The starting design is an antibody Fv modelled against an MDMPI C-terminal domain-containing protein from Streptomyces. Its heavy chain sits mainly on target loops and the end of a helix, while its light chain lies across the neighbouring strands. All structures and binding effects here are computed, and none is measured.

Target: MPESGHTWQKAFKGEPIEAAHVRLWTRGRVKHLDAPLIADELFVAVLGSGAEVIEMTLSTAGKRIRLTASGPEPLPLINSHGPGWMLVSGLADRVGLTTDECGLWAQLGTVR

Starting design: VH: QVQLVQSGAEVKKPGASVKVSCKASGYTSTYYRIHWVRQAPGQGLEWMGRIYFKFGLAKYAPRLQDRVTMTRDTSTSTVYMELSSLRSEDTAVYYCARSFKGSMGYWGQGTTVTVSS VL: DVVMTQSPLSLPVTLGQPASISCKSSQSVQLRTGPNLLNWFQQRPGQSPRRLIYWASSRDSGVPDRFSGSGSGTDFTLKISRVEAEDVGVYYCMQSAHHPYTFGQGTRLEIK

The two are predicted to dock like this:
């Protein structure tokens, strides 16, 4: 049987104050201890591109969690490899750029 | 009490350049975007581009990309828009607008630029 | 460029009566599955523009509730339930979903 899962999406204003709302939104949906911090860092990385709106996507499949932060425009190269990216890379199982290059994603859940 | 105060009116000849300033006050964050929008006499609004103040990252409308430059001075909370190779059709009121709770929530008073031979 | 087409371009209205302004985009302005990145601005005579509505239907701070926005995808409407004397001016829609940002031609609202 395939694992069941959920997908949640929410648009946030491209403002620093919204990072706290992103953390709360994430915490209310999954129990993984690193997920709120990773969501925050993905949001801030996309915020650094100057995005006026950032869409957060949270998906689950069994124990696996995928977080994505996307803006309306392709990310500049420097924003896709900034300091927050280093932190996310260290905490997440896998990380990457979305196919349209407008967002960043991180995958968790193979860790206890 | 967020205010955007722009520099004064300019009269220029074709081929010259103009540099308009936009000073932000009443807000302490550097995480804001300044847009530039112009309005020719009796006409509508045209978006020229935006600059993300903290990093100095600018993005320009393709029609103007070769002639427009946006910069900022972090010490004075001021952004600048410079338009080169002026033509008579560049005669307009130039507005700066700052992102606040999303898009262009606060607007400057406008700067009239007149290009005449 | 995304073309934003407003109608009517001139809108004479009797005080206290409703007004409605249409805005149509040549492409969808919906961010993936998130908000419609459609904004409405008011420009009173001799003044700078002022934002009324963002994300198609969200009223900005300090905007009277007689202003409402609706629509999705490519078709949008700004409504004023009861026109007051201070509503005289030009109304612009603007999309911020595609580069470059583009405005409609404007709708001039006048009191009969």
């Amino acid at each position: 049987m395939p694992e069941s899962g959920h997908t949640w999406q929410k648009a946030f204003k491209g403002e620093p104050i919204e990072a706290a709302h992103v953390r709360l939104w994430t915490r209310g949906r999954v129990k993984h201890l690193d997920a709120p911090l990773i969501a925050d860092e993905l949001f801030v990385a996309v915020l650094g591109s100057g995005a006026e709106v950032i869409e957060m996507t949270l998906s689950t499949a069994g124990k696996r969690i995928r977080l994505t932060a996307s803006g309306p425009e392709p990310l500049p190269l420097i924003n896709s490899h900034g300091p927050g990216w280093m932190l996310v890379s260290g905490l997440a199982d896998r990380v990457g750029l979305t196919t349209d290059e407008c967002g960043l994603w991180a995958q968790l859940g193979t860790v206890r | 009490q967020v205010q955007l105060v722009q520099s004064g009116a300019e009269v220029k000849k074709p081929g010259a350049s103009v540099k308009v300033s936009c000073k932000a006050s009443g807000y302490t964050s550097t995480y804001y975007r300044i847009h530039w929008v112009r309005q020719a006499p009796g006409q509508g609004l045209e978006w020229m581009g935006r600059i993300y103040f903290k990093f100095g990252l600018a993005k320009y409308a393709p029609r103007l990309q070769d002639r427009v430059t946006m910069t900022r001075d972090t010490s004075t909370s001021t952004v600048y828009m410079e338009l080169s190779s002026l033509r008579s059709e560049d005669t307009a009121v130039y507005y700066c607008a700052r992102s606040f709770k999303g898009s262009m929530g606060y607007w400057g008073q406008g700067t009239t630029v007149t290009v005449s031979s | 460029d995304v073309v934003m087409t407003q109608s009517p371009l001139s809108l004479p209205v009797t005080l206290g009566q409703p007004a409605s302004i249409s805005c149509k985009s040549s492409q969808s302005v919906q961010l993936r599955t998130g908000p419609n990145l459609l904004n409405w601005f008011q420009q009173r005579p001799g003044q700078s523009p002022r934002r009324l509505i963002y994300w198609a239907s969200s009223r900005d701070s300090g905007v009277p509730d007689r202003f409402s926005g609706s629509g999705s995808g490519t078709d949008f409407t700004l409504k004023i339930s009861r026109v007051e004397a201070e509503d005289v001016g030009v109304y612009y829609c603007m999309q911020s979903a595609h580069h470059p940002y583009t405005f409609g031609q404007g709708t001039r609202l006048e009191i009969k």

Binder residues carry H: or L: for the heavy or light chain, and residues without a prefix belong to the target. Numbering is sequential along each chain.

H:Arg33 forms a salt bridge with target Glu52, which also takes a hydrogen bond from H:His35. H:Arg50 and H:Lys59 pair with Glu73, and L:Arg32 with Asp100. H:Tyr31, H:Tyr52 and H:Phe55 gather around Leu47 and Gly48, while L:Trp55 covers Ala11, Phe12, Lys13 and Val53. Each candidate is built from and compared with the incumbent, the best design so far.

What does H:Arg33Met/L:Trp55Ile do to the starting design?

Result: Predicted affinity is far lower, and no reliable pose emerges. Methionine cannot keep the arginine's salt bridge to Glu52 or its hydrogen bond to the Gly14 backbone, and isoleucine offers the strands less surface than tryptophan. Either mutation could be responsible.

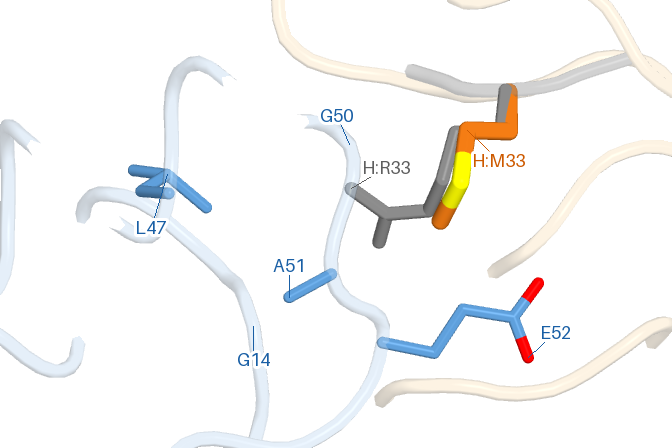
H:Arg33Met, overlaid on the earlier pose, with the old side chain gray, the new one orange and target residues, including Gly14, Gly50 and Glu52, blue. These views use one predicted model apiece and draw its polar contacts as dashes; the description keeps to bonds found in a majority of the models.

How does H:Ser103Pro, in CDR-H3, fare?

Result: The candidate is expected to be a much weaker binder. The serine only grazes Glu52, and the variant cannot be placed with confidence, so the contacts do not explain the drop.

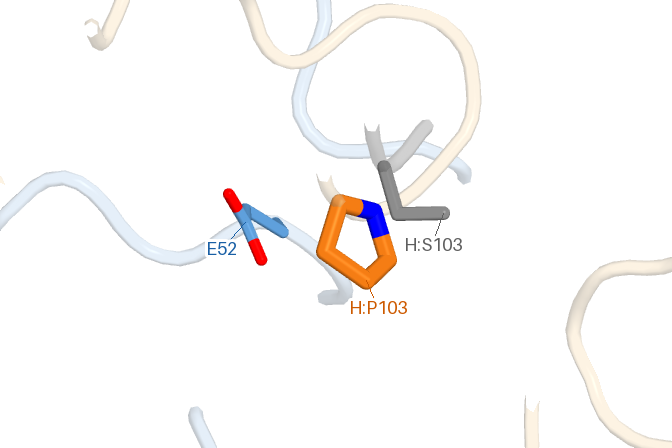
H:Ser103Pro beside target Glu52.

What follows from L:Tyr101Asn in CDR-L3?

Result: It underperforms badly in silico, without a dependable pose. The tyrosine has only marginal contact with Glu52, so its ring may matter more for supporting the binder's own loops.

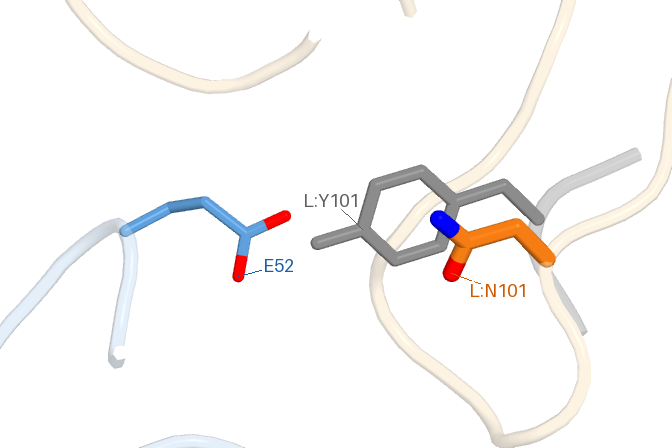
L:Tyr101Asn near target Glu52.

How does H:Gly102Arg/L:Arg32Met compare with the incumbent?

Result: The pair is expected to reduce affinity sharply, and its pose is uncertain. In CDR-L1, methionine cannot replace the salt bridge to Asp100 or the hydrogen bond to the Gly71 backbone. In CDR-H3, arginine may crowd a spot where glycine just brushes Lys13, Glu15 and Glu52. The two effects cannot be separated.

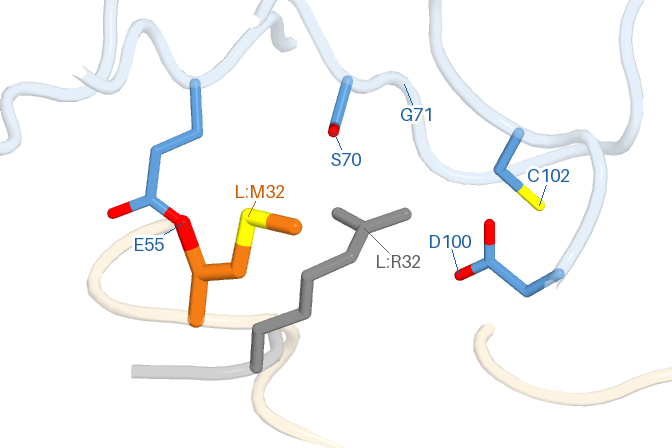
L:Arg32Met with target Glu55, Ser70, Gly71 and Asp100.

What is the effect of H:Tyr52Asp in CDR-H2?

Result: Predicted affinity is much lower. The tyrosine hydrogen-bonds to the Leu47 backbone and rests on Gly48 and Gly50, whereas the aspartate variant has no trustworthy placement. A negative charge plausibly sits poorly against backbone carbonyls on an already acidic surface.

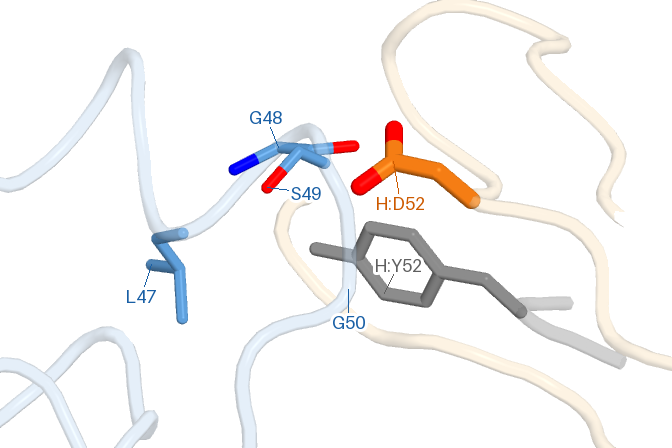
H:Tyr52Asp facing target Leu47 through Gly50.

What happens with H:Arg33Ile/H:Gly56Asp?

Result: A far weaker binder is expected, with no settled pose. Isoleucine lacks the charged group that engages Glu52. H:Gly56, in CDR-H2, has no consistent target contact, though aspartate there could alter the loop's shape or charge.

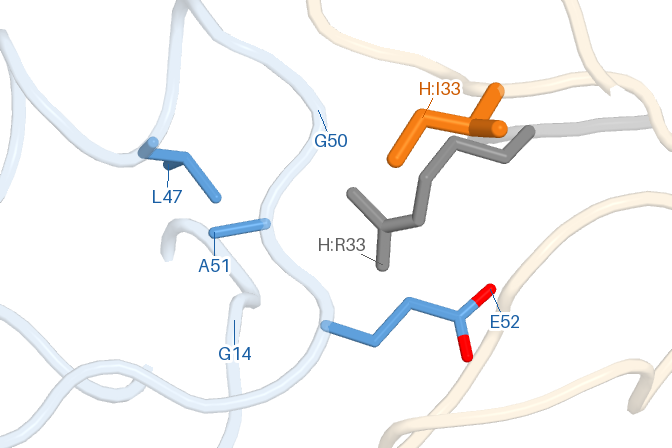
H:Arg33Ile with target Gly14, Gly50 and Glu52.

And H:Arg33Thr on its own?

Result: It underperforms by a wide margin in silico and yields no convincing complex. Changing this CDR-H1 residue alone is therefore enough to do the damage, probably because a short, neutral side chain cannot link Gly14 and Glu52.

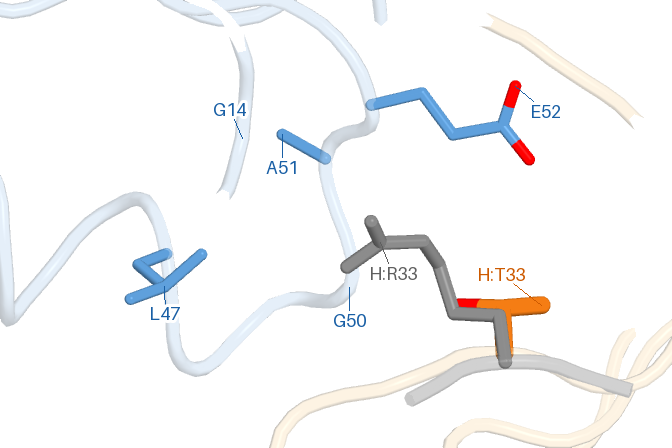
H:Arg33Thr, overlaid on the earlier pose, near target Gly14, Gly50 and Glu52.

What does L:Leu31Val do in CDR-L1?

Result: This mutation is expected to reduce affinity greatly. Leucine lies against Val53 and Pro72. Valine is also hydrophobic but is shorter and branches nearer the backbone, so it may not reach that patch, though there is no reliable pose to confirm this.

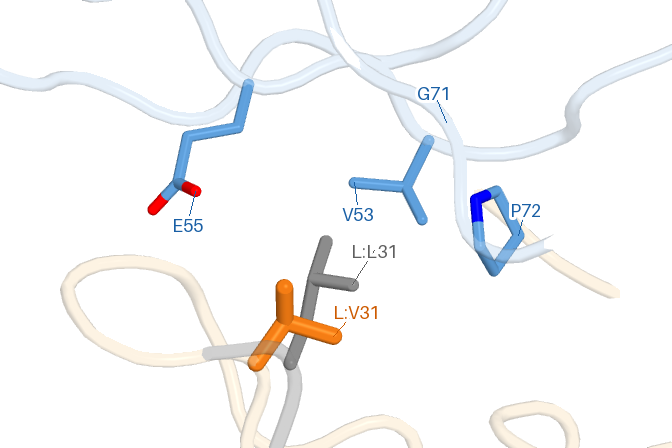
L:Leu31Val, overlaid on the earlier pose, near target Val53 and Pro72.

How does the design respond to H:Arg33His?

Result: Predicted affinity is far lower, and the binding geometry is unresolved. Histidine can form hydrogen bonds, but it is shorter than arginine and mostly uncharged, which likely makes it a poorer partner for Glu52. The starting design remains the incumbent.

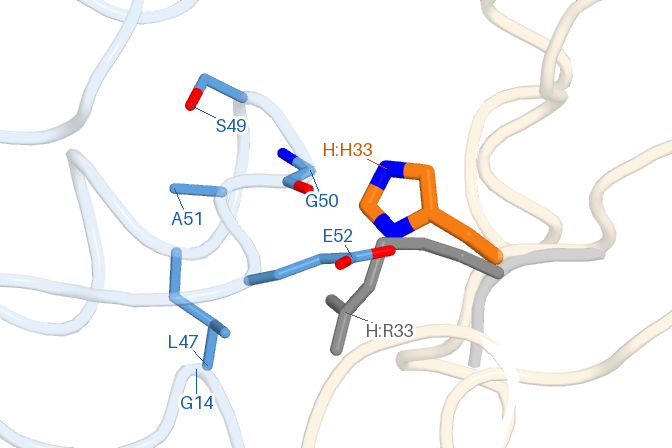
H:Arg33His, overlaid on the earlier pose, near target Gly14, Gly50 and Glu52.

What comes of H:Lys101Ser in CDR-H3?

Result: The candidate is expected to be a stronger binder and becomes the incumbent. Serine keeps the contact with target Lys13, although the backbone hydrogen bond to Glu15 drops out. Removing a positive charge from beside Lys13 may relieve repulsion.

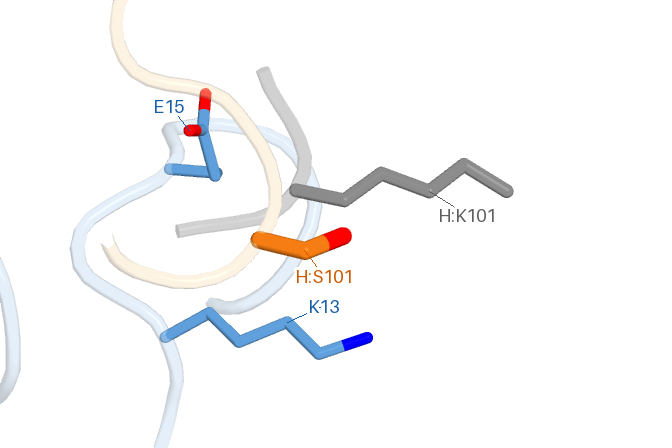
H:Lys101Ser with target Lys13 and Glu15.

With H:Ser101 in place, what does H:Tyr52Ala do?

Result: Predicted affinity is far higher, and the mutation is carried forward. Alanine gives up the hydrogen bond to the Leu47 backbone and scarcely meets Gly48, Ser49 and Gly50, where the ring rested. However, H:Tyr31 gains contacts with Val44 and Gly48, and the H:Ser101 backbone now bonds to Glu15. A small, neutral residue seems to let the neighbouring loops settle onto the target, without the charge that aspartate brings.

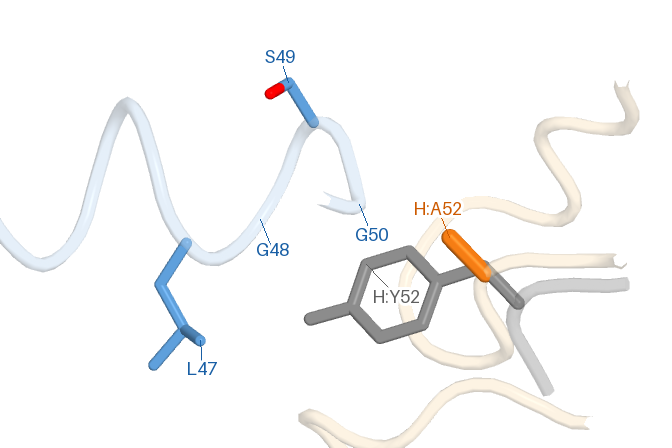
H:Tyr52Ala facing target Leu47 through Gly50.

How does H:Ser103Pro/L:His99Phe fare on this incumbent?

Result: It outperforms the incumbent in silico, and both mutations are kept. Proline presses against Glu52, and the CDR-L3 phenylalanine meets Glu73, where histidine had no lasting contact. H:Arg50 gains a hydrogen bond to the Gly50 backbone, while H:Lys59 loses its salt bridge to Glu73. Proline alone was strongly disfavored in the starting design, so its effect appears to depend on context, and neither mutation can take sole credit.

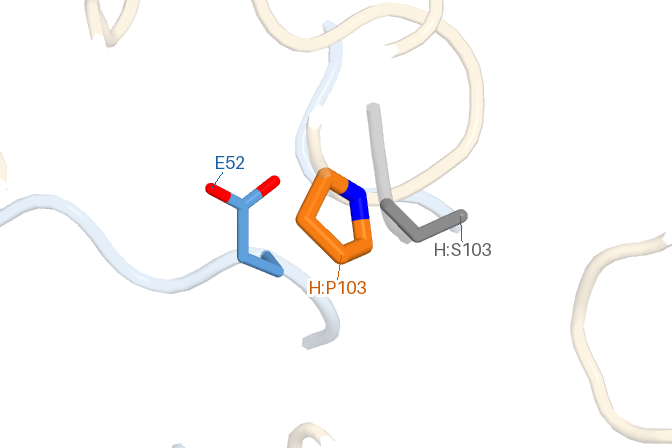
H:Ser103Pro next to target Glu52.

What does H:Phe100His change in CDR-H3?

Result: Predicted affinity is essentially unchanged, and the incumbent stays. Either ring only skims Glu15, which suggests that this side chain contributes little directly.

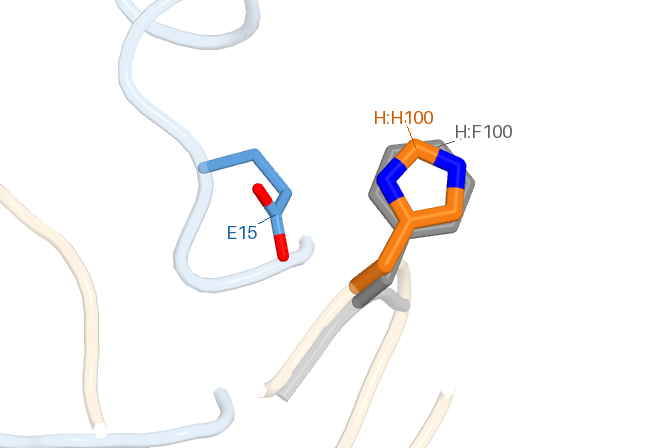
H:Phe100His near target Glu15.

Where does L:Pro35Met, in CDR-L1, rank?

Result: It is expected to be a weaker binder and is not kept. Methionine retains the Ala11 contact and adds Val53, and the heavy chain picks up some packing. Yet L:Leu31 leaves Pro72, and L:Arg32 loses the incumbent's salt bridge to Glu55 and hydrogen bond to the Ser70 backbone. Proline's rigidity may hold these loop neighbours in position.

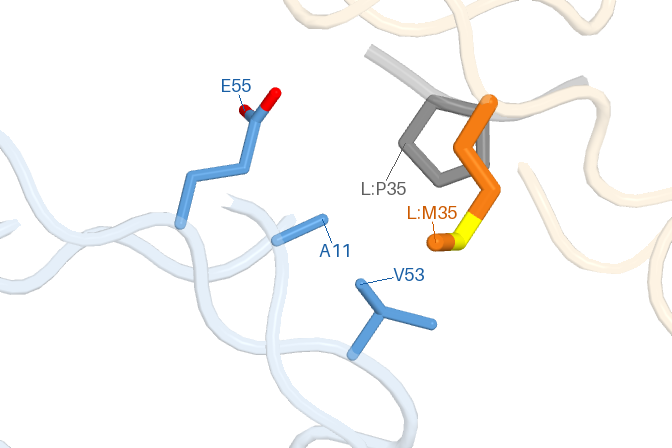
L:Pro35Met with target Ala11, Val53 and Glu55.

What is the consequence of H:Arg50Gln in CDR-H2?

Result: The candidate underperforms heavily in silico. Arginine bonds to the Gly50 backbone and pairs with Glu73, whereas glutamine hardly reaches Glu73. H:Arg33 takes over both partners and gives up its Gly14 hydrogen bond and its salt bridges to Glu15 and Glu52. One arginine apparently cannot serve both acidic sites.

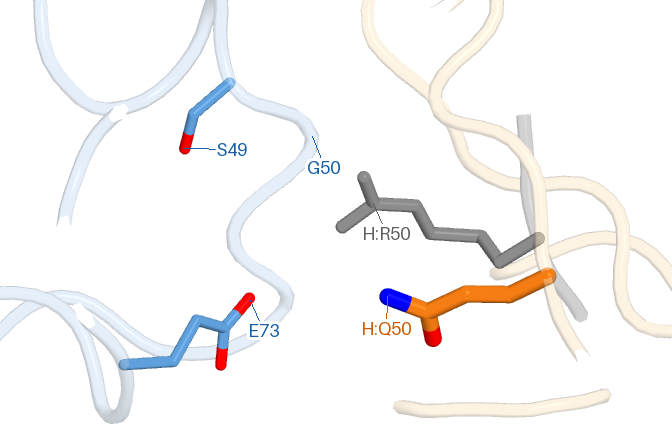
H:Arg50Gln with target Ser49, Gly50 and Glu73.

How does H:Arg33Asn/H:Leu57Arg compare?

Result: Predicted affinity is lower, so the incumbent stands. Asparagine hydrogen-bonds to Glu52 and the Gly50 backbone but forms no salt bridges. In CDR-H2, the new arginine touches Pro76, whereas leucine lay on Ser49. H:Lys59 regains Glu73, but Glu52 loses its contact with H:Pro103, and its hydrogen bond from H:Ser99 gives way to packing. Poorer pairing around Glu52 is a plausible cause, though neither mutation is isolated.

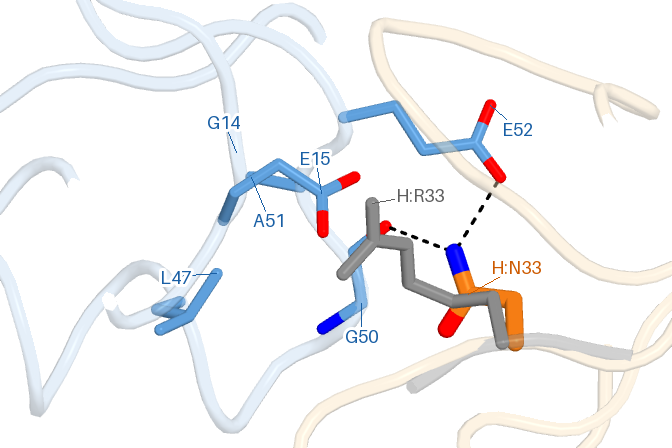
H:Arg33Asn with target Gly14, Glu15, Gly50 and Glu52.

The best design of the series carries H:Tyr52Ala/H:Lys101Ser/H:Ser103Pro/L:His99Phe. It is expected to be a far stronger binder than the start, and its interface is modelled with confidence.

Final design: VH: QVQLVQSGAEVKKPGASVKVSCKASGYTSTYYRIHWVRQAPGQGLEWMGRIAFKFGLAKYAPRLQDRVTMTRDTSTSTVYMELSSLRSEDTAVYYCARSFSGPMGYWGQGTTVTVSS VL: DVVMTQSPLSLPVTLGQPASISCKSSQSVQLRTGPNLLNWFQQRPGQSPRRLIYWASSRDSGVPDRFSGSGSGTDFTLKISRVEAEDVGVYYCMQSAHFPYTFGQGTRLEIK

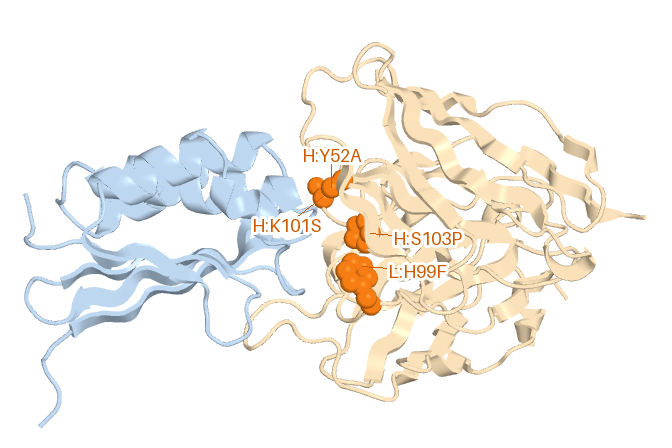
The whole final complex, with the target pale blue, the binder pale orange and the side chains that differ from the start as orange spheres.

Against this target, the predictions favor long, positive side chains at the acidic sites: H:Arg33 for Glu15 and Glu52, H:Arg50 for Glu73 and, on less direct evidence, L:Arg32 for Glu55 and Asp100. H:His35 and H:Ser99 add hydrogen bonds to Glu52. Across the strands, the preferred model places hydrophobic L:Leu31, L:Leu37 and L:Trp55 around Val53, with L:Pro35 on Ala11.

The predictions also favor small, neutral residues at H:52, facing the helix end, and at H:101, beside Lys13. With those in place, H:Pro103 and L:Phe99 are favored as a pair. They argue against neutralizing the arginines, putting an acid or a bulky ring at H:52, shortening L:Leu31, and assuming that a residue with little target contact, such as L:Tyr101, is free to change.